# Fitting a helical minibinder to the acidic loops of a bacterial beta-barrel

How does a small helical protein grip a surface where acidic side chains sit among scattered hydrophobic ones? Burying the greasy groups is favorable, but a carboxylate that loses its water needs a polar partner. That is the problem posed by this site on an outer membrane beta-barrel protein from a Gemmatimonadales bacterium, here paired with a 63-residue minibinder. All structures and outcomes below are computed predictions, not assay results.

Target: MSLRLMASAWLLAAFALSQPATAQTPTLRGPWLGAGLGTASASVNCELCVGDRNGGLSGYLTGGIALSPNVRAGAEVMGWFDSTDEVRQRLLLYGASLYWTPAPASRWYLKTGLGLLNYRADDTADADDDPLGASAAALQLGGGYEFGASSRLWVTPFANLVVSTSGNLTSGNTIVTDASFSLMQLGVGVRWR

Starting binder: EPPPKKVGIREFLRIFFKFHRDVREGIGWHHLDELLKGYSEEERNRIYALMLRDFQREEVDRQ

The two are predicted to dock like this:
């Protein structure tokens, strides 16, 4: 049986024979959790450097509540990590987001959020060197498509964009430069309740 | 050889950390000028000033 035939038959049966549970949609109120893993491209723009993009491993952990059939609210920790023999970098975002599903039976969502972005860079070759760090406010925009795997579990390919205000990149108490950050994240997650 | 230019964050950090290692190991300051050729004189002076503070502290601590 081909994948296209299975997917088509499944979708047509769900569409034609059982009304999607729009009139009987299970309440989406209540707690939910999510986690995702993927890759991201980060850019650090600073006075003493040019912005370029660095790829790395990325992911998130989220938890929140469904406020209505169309809206979820949640808190998130998102990370991006890059390491070489000489330099190790990370971005962590601690934020709050709203997830909007435009139609009650829709499988896709749009996401917007605000948070605090924490950047750190370490000398991989010498743990005694002081790390550089920065913090900045950040805006997140994103979206995803949610495939139902069971009544309580969705598999979610997603994309997110994070942009930040300027922050001071410091070593200890000494300001090295101003910096701003952006992150383009792609991956697959799960959400469950 | 292509002309010197400012570098991205990963290379900037590599240079920054390497300078601290080179000073601690007594290799000398002249390597820094080569590493920072893509920066203006004003920018280089800012970087030198940031790093001189750390060097001066290490000298005091060694006494």
């Amino acid at each position: 049986m081909s994948l296209r035939l299975m997917a088509s038959a499944w979708l047509l049966a769900a569409f034609a024979l059982s009304q999607p549970a729009t009139a009987q949609t299970p309440t989406l109120r209540g707690p939910w959790l999510g986690a995702g893993l993927g890759t991201a491209s980060a850019s650090v723009n600073c006075e003493l450097c040019v912005g370029d993009r660095n790829g790395g491993l990325s992911g998130y952990l989220t938890g929140g509540i469904a406020l209505s059939p169309n809206v979820r609210a949640g808190a998130e920790v998102m990370g991006w990590f890059d390491s070489t023999d000489e330099v190790r970098q990370r971005l962590l975002l601690y934020g709050a987001s709203l997830y909007w599903t435009p139609a009650p039976a829709s499988r896709w969502y749009l996401k917007t959020g605000l948070g605090l972005l924490n950047y750190r860079a370490d000398d991989t070759a010498d743990a005694d060197d002081d790390p550089l760090g920065a913090s900045a406010a950040a805006l997140q925009l994103g979206g995803g498509y949610e495939f139902g795997a069971s009544s309580r579990l969705w598999v979610t390919p997603f994309a997110n964009l994070v942009v930040s205000t300027s922050g001071n990149l410091t070593s200890g108490n000494t300001i090295v430069t101003d910096a701003s950050f952006s992150l383009m994240q792609l991956g697959v997650g799960v959400r469950w309740r | 050889e292509p002309p010197p230019k400012k570098v991205g964050i990963r290379e900037f950090l590599r240079i920054f950390f390497k300078f601290h290692r080179d000073v601690r190991e007594g290799i000398g300051w002249h390597h820094l000028d080569e590493l920072l050729k893509g920066y203006s004189e004003e920018e280089r002076n800012r970087i030198y000033a940031l790093m001189l503070r750390d060097f001066q502290r290490e000298e005091v601590d060694r006494q």

Each variant is compared with the parent sequence, meaning the best design so far. Edited positions always belong to the binder.

## Glutamine in place of Arg21, methionine in place of Leu50

Arg21, in helix 1, forms salt bridges with target Glu86 and Asp123, while Leu50, in helix 3, grazes target Ile175 and Val176. The variant ranks about level with the parent, which stays. Gln21 only brushes target Asp126 and Met50 has no steady contact, so those salt bridges seem dispensable in this setting.

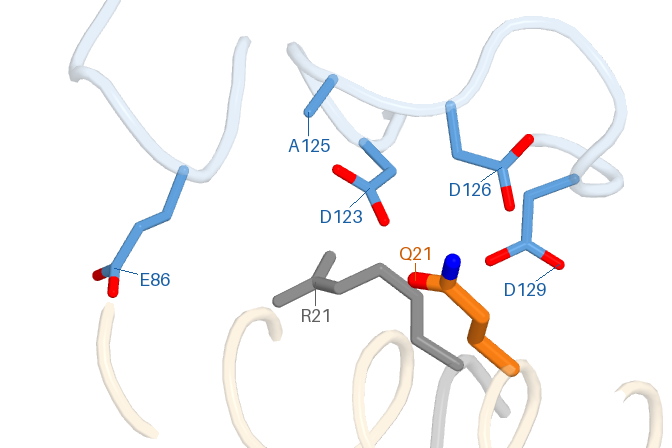
Glutamine in place of Arg21 near target Glu86, Asp123 and Asp126, with the old side chain gray, the new one orange and the target blue. Dashes in these pictures mark polar contacts in a single prediction; the text goes by what most predictions agree on, which may be fewer bonds.

## Tyrosine in place of Arg53

Arg53, in helix 3, hardly reaches target Ser171. Tyrosine makes no real difference to the ranking and is dropped. It hydrogen bonds to target Glu47 and packs against Leu48 and Val176, but binder Arg46 loses its salt bridge and Ile47 its packing, perhaps cancelling the gain.

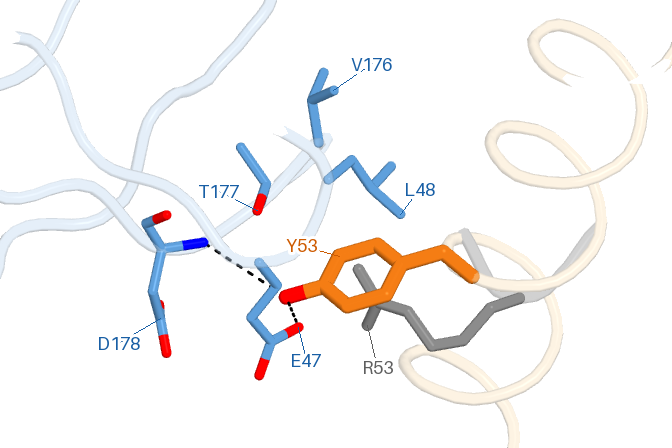
Tyrosine in place of Arg53 near target Glu47, Leu48 and Val176, with the old binder overlaid on the new pose.

## Alanine in place of Phe12, asparagine in place of Phe17

Both rings project from helix 1, Phe12 onto target Leu48 and Phe17 onto target Val87, Asp122 and Asp123. This variant scores below the parent. No reliable pose emerges, plausibly because so much hydrophobic surface is gone, though neither edit can be singled out.

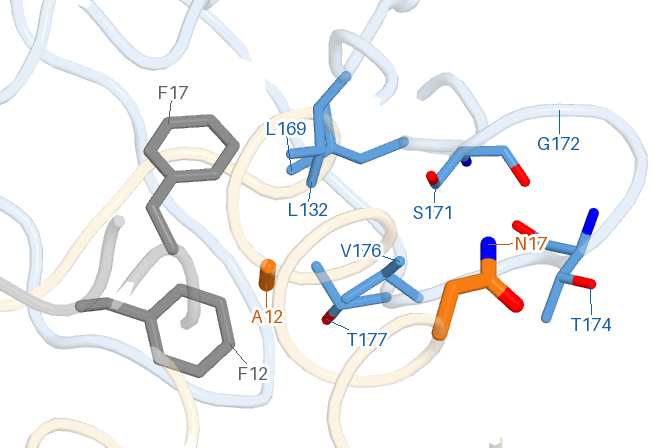
Alanine in place of Phe12 and asparagine in place of Phe17, overlaid on the parent's pose near target Leu132 and Val176.

## Histidine in place of Phe17

Here only the ring against target Val87, Asp122 and Asp123 changes. The edit is expected to hurt, and again the pose is uncertain. Histidine is aromatic but smaller and more polar, suggesting that aromaticity alone is not enough.

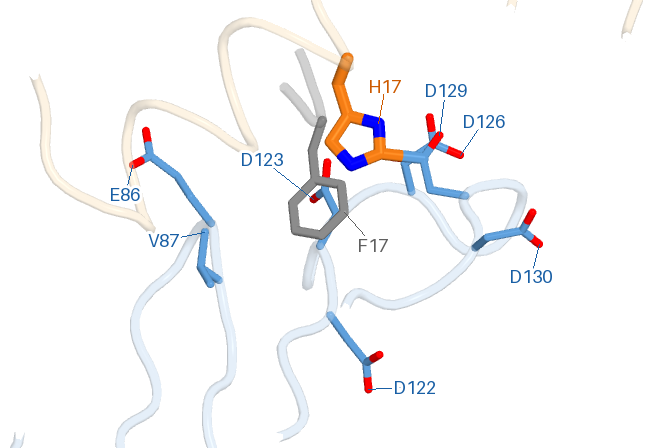
Histidine in place of Phe17 near target Val87, Asp122 and Asp123.

## Histidine in place of Gly26, tyrosine in place of Ala49

Neither Gly26 in helix 1 nor Ala49 in helix 3 holds a steady target contact. The variant ranks better and becomes the parent. Tyr49 hydrogen bonds to target Glu47 and packs on Leu48, and binder Pro4 and Lys6 gain contacts on that loop as Tyr39, Arg46 and Ile47 lose some. Tyrosine's ring and hydroxyl suit such mixed chemistry, although His26, still off the interface, could also contribute.

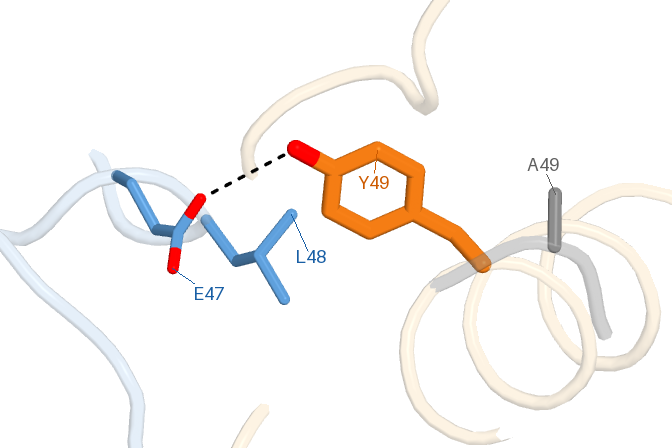
Tyrosine in place of Ala49 beside target Glu47 and Leu48, with the old binder overlaid on the new pose.

## Isoleucine in place of Leu50, phenylalanine in place of Arg57

Leu50 now rests on target Leu48. Arg57, further along helix 3, hydrogen bonds to the backbone of target Asn173 and packs on Ile175. The ranking hardly moves, so the parent stands. Ile50 keeps the packing while Phe57 makes no lasting contact, so Arg57 appears replaceable here.

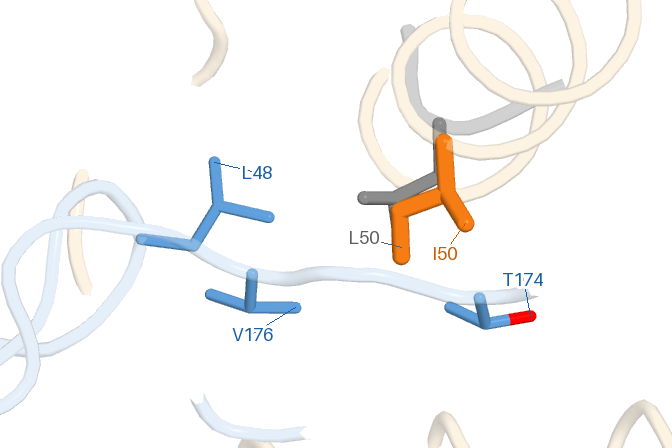
Isoleucine in place of Leu50 near target Leu48, Thr174 and Val176.

## Isoleucine in place of Leu13, glutamine in place of Asn45

Leu13, in helix 1, sits against strand residues Val87, Gln89 and Ala121 of the target. Asn45, in helix 3, has no steady partner. The pair is expected to help, and both edits carry forward. Ile13 keeps the same neighbors and Gln45 remains free, but binder Phe17 trades target Val87 for Asp129, Pro131 and Leu132. Isoleucine's branching may reseat the helix, or glutamine may favor helical structure.

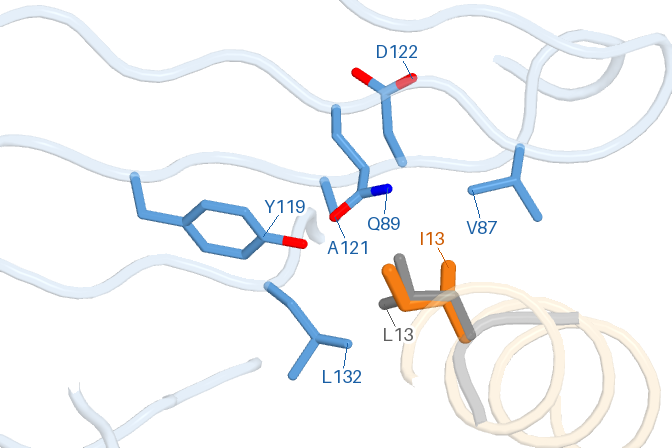
Isoleucine in place of Leu13 among target Val87, Gln89 and Ala121.

## Lysine in place of Arg10, phenylalanine in place of Leu50

Arg10, in helix 1, forms a salt bridge with target Asp82 and packs on Asn54 and Thr84. Leu50 touches target Leu48, Thr174 and Val176. The variant scores far below the parent. Lys10 retains arginine's partners, whereas Phe50 keeps only Leu48, and binder Phe17 loses target Leu132. A bulky ring may fit poorly where methionine and isoleucine seem tolerated, but lysine cannot be cleared of blame.

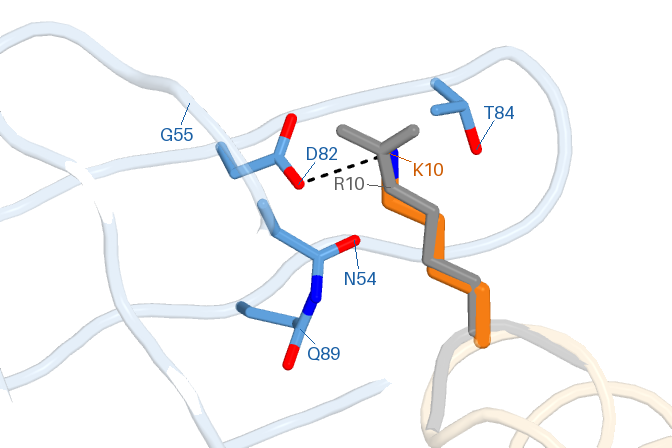
Lysine in place of Arg10 near target Asn54, Asp82 and Thr84.

## Glutamine in place of Arg21, leucine in place of Arg57

In this parent, Arg21 pairs with target Asp123, and Arg57 still contacts target Asn173 and Ile175. The result ranks far worse. Gln21 merely skims the aspartates, and Leu57 keeps the packing without the hydrogen bond. Each arginine has been replaced in an earlier neutral variant, so the cost may come from the changed parent, from leucine itself, or from removing two positive charges beside an acidic target.

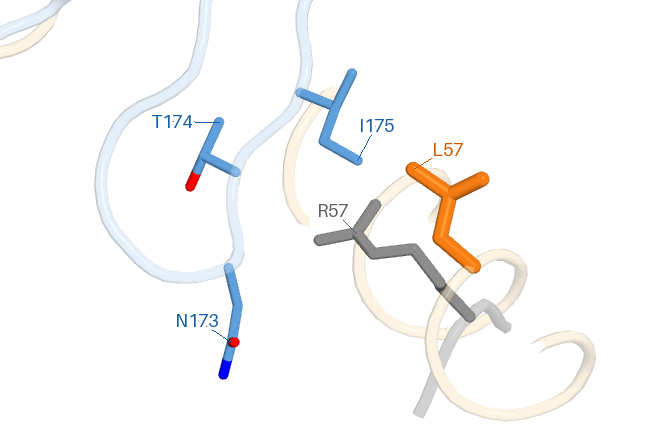
Leucine in place of Arg57 near target Asn173, Thr174 and Ile175.

## Phenylalanine in place of Gln56

Gln56, in helix 3, has no regular contact with the target. Phenylalanine scores above the parent and is kept. Its ring covers target Leu48 as binder Arg46, Tyr49 and Leu50 let go of it, and binder Phe12 gains target Cys46. One broad nonpolar face probably shields that leucine more effectively.

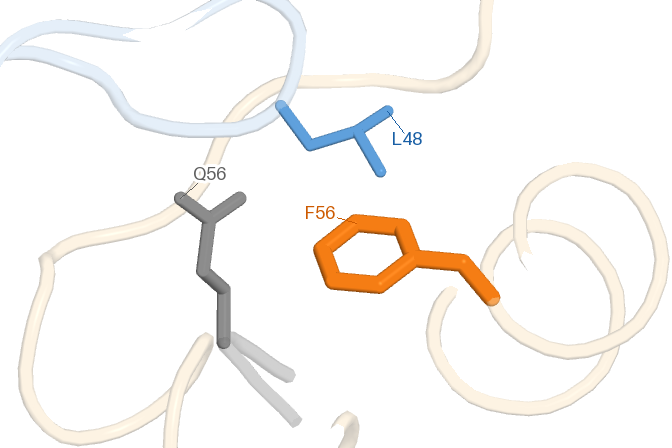
Phenylalanine in place of Gln56 at target Leu48, with the old binder overlaid on the new pose.

## Leucine in place of Phe17, glutamine in place of Arg24

Phe17 now spans target Ala121 to Asp123, plus Asp129, Pro131 and Leu132. Arg24, in the same helix, forms salt bridges with target Asp126 and Asp129. Together the edits are expected to hurt. Leu17 reaches only Asp122 and Asp123, and Gln24 has no steady partner, so lost packing, lost charge pairing or both could be responsible.

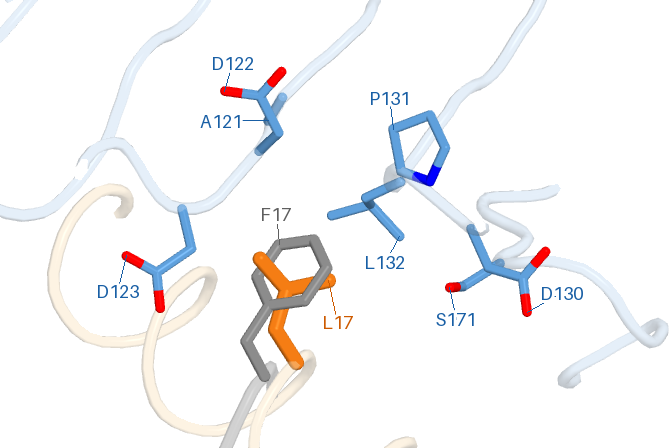
Leucine in place of Phe17 near target Asp122, Asp123 and Leu132.

## Asparagine in place of Lys6

Lys6, in the binder's opening loop, lies along target Glu47 through Val50 and hydrogen bonds to the Cys46 backbone. Asparagine ranks worse. It touches only Val50, and binder Val7 loses a backbone hydrogen bond with target Leu48. Lysine's long chain likely helps hold the two loops together.

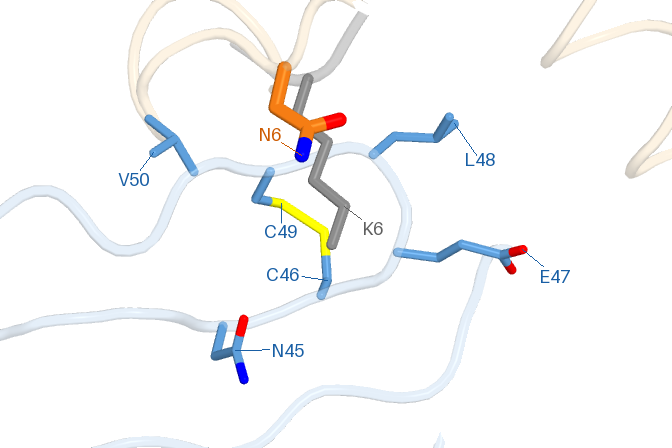
Asparagine in place of Lys6 beside the target stretch from Cys46 to Val50.

## Tyrosine in place of Phe17, phenylalanine in place of Leu52

Phe17 again starts among the target's aspartates, Pro131 and Leu132, while Leu52, in helix 3, packs on target Leu48 and Thr174. Scoring above the parent, this variant replaces it. Tyr17 preserves much of the packing and adds hydrogen bonds to the backbone of target Asp130 and Leu132. Phe52 settles on target Val176, as does binder Phe16, and binder Gln45 bonds to the target's Asn173 backbone. A hydroxyl on a full-sized ring plausibly suits the polar loop, but either edit could drive the gain.

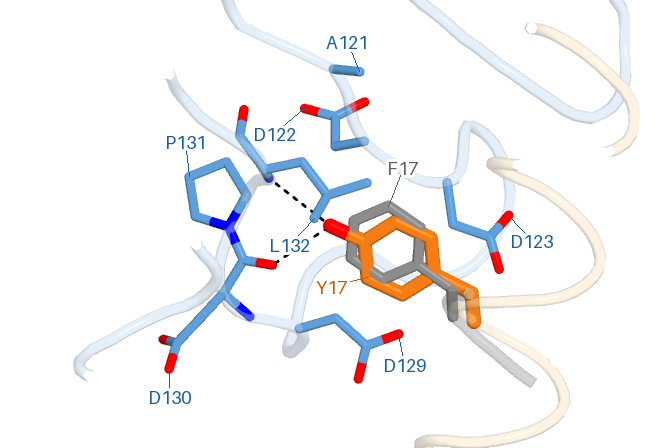
Tyrosine in place of Phe17 near target Asp123, Asp130 and Leu132.

## Tyrosine in place of Asp22 and of Arg53

Asp22 in helix 1 and Arg53 in helix 3 both lack steady target contacts. No meaningful change is expected, and neither edit is kept. Tyr22 stays clear of the target, while Tyr53 packs on target Leu48, which may already be adequately covered.

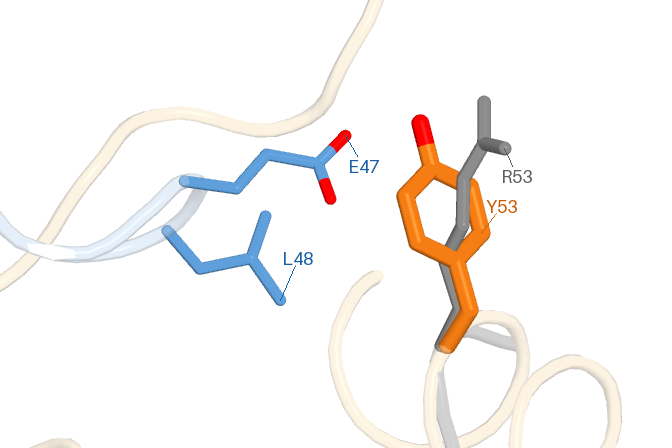
Tyrosine in place of Arg53 near target Glu47 and Leu48.

## Tyrosine in place of Asp22

This time the noncontacting Asp22 changes alone. The variant scores about the same, leaving the parent in place. Tyr22 finds no partner either, so removing negative charge here apparently offers little.

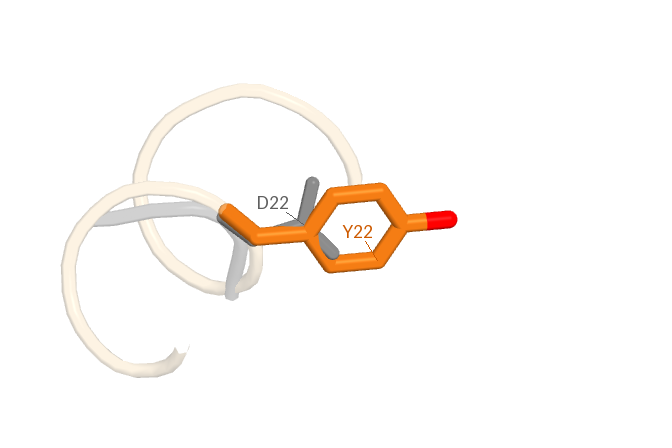
Tyrosine in place of Asp22, with no target residue close enough to draw.

## Methionine in place of Arg10

Arg10 still pairs with target Asp82 and leans on Asn54 and Thr84. Methionine ranks below the parent. It packs on target Thr84, Val87 and Gln89, but that apparently cannot repay the lost salt bridge.

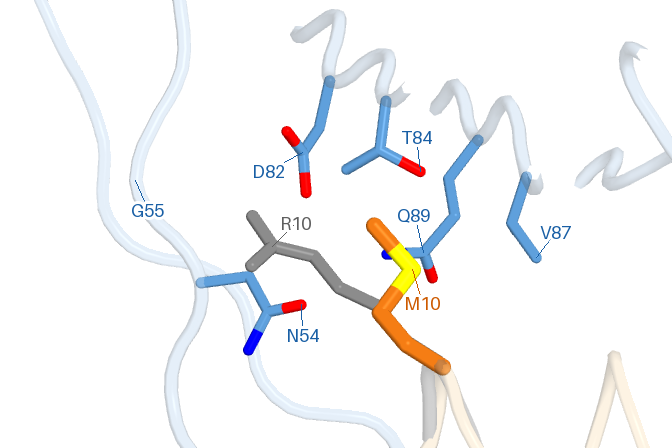
Methionine in place of Arg10 near target Asp82, Thr84, Val87 and Gln89.

## What the predictions favor

The best design ranks far above the start and has a confidently predicted interface. It carries the edits to Ile13, Tyr17, His26, Gln45, Tyr49, Phe52 and Phe56.

Final binder: EPPPKKVGIREFIRIFYKFHRDVREHIGWHHLDELLKGYSEEERQRIYYLMFRDFFREEVDRQ

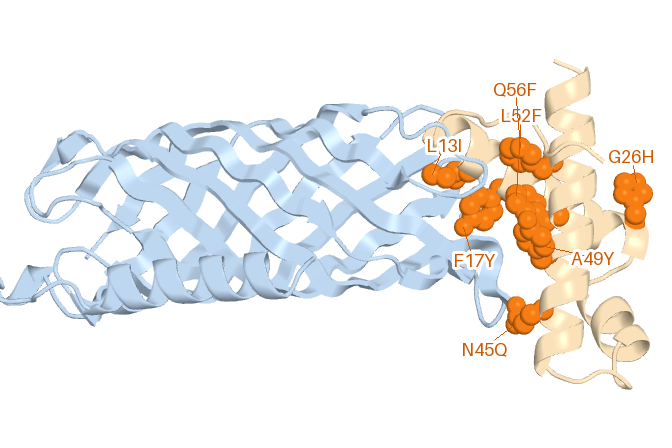
The final complex, with the target pale blue, the binder pale orange and the changed side chains as orange spheres.

The predictions favor a hydrophobic face on helix 1, with Ile9 and Ile13 against the target's strands and Phe12 and Phe16 reaching target Leu48, Leu132 and Val176. Binder position 17 suits a large aromatic ring, with tyrosine able to bond to the target's loop backbone. Long, positive side chains belong around this core: Lys6 along the target's Leu48 loop, Arg10 at target Asp82, and probably Arg21 and Arg24 at the aspartate cluster. From helix 3, Phe56 covers target Leu48, Phe52 meets target Val176, and Tyr49 and Gln45 supply hydrogen bonds.

The edits to avoid are smaller side chains at binder position 17, asparagine at 6 and methionine at 10. Lys10 with Phe50 fares especially badly, as does Gln21 with Leu57. Further rings at 22 or 53 bring no predicted benefit.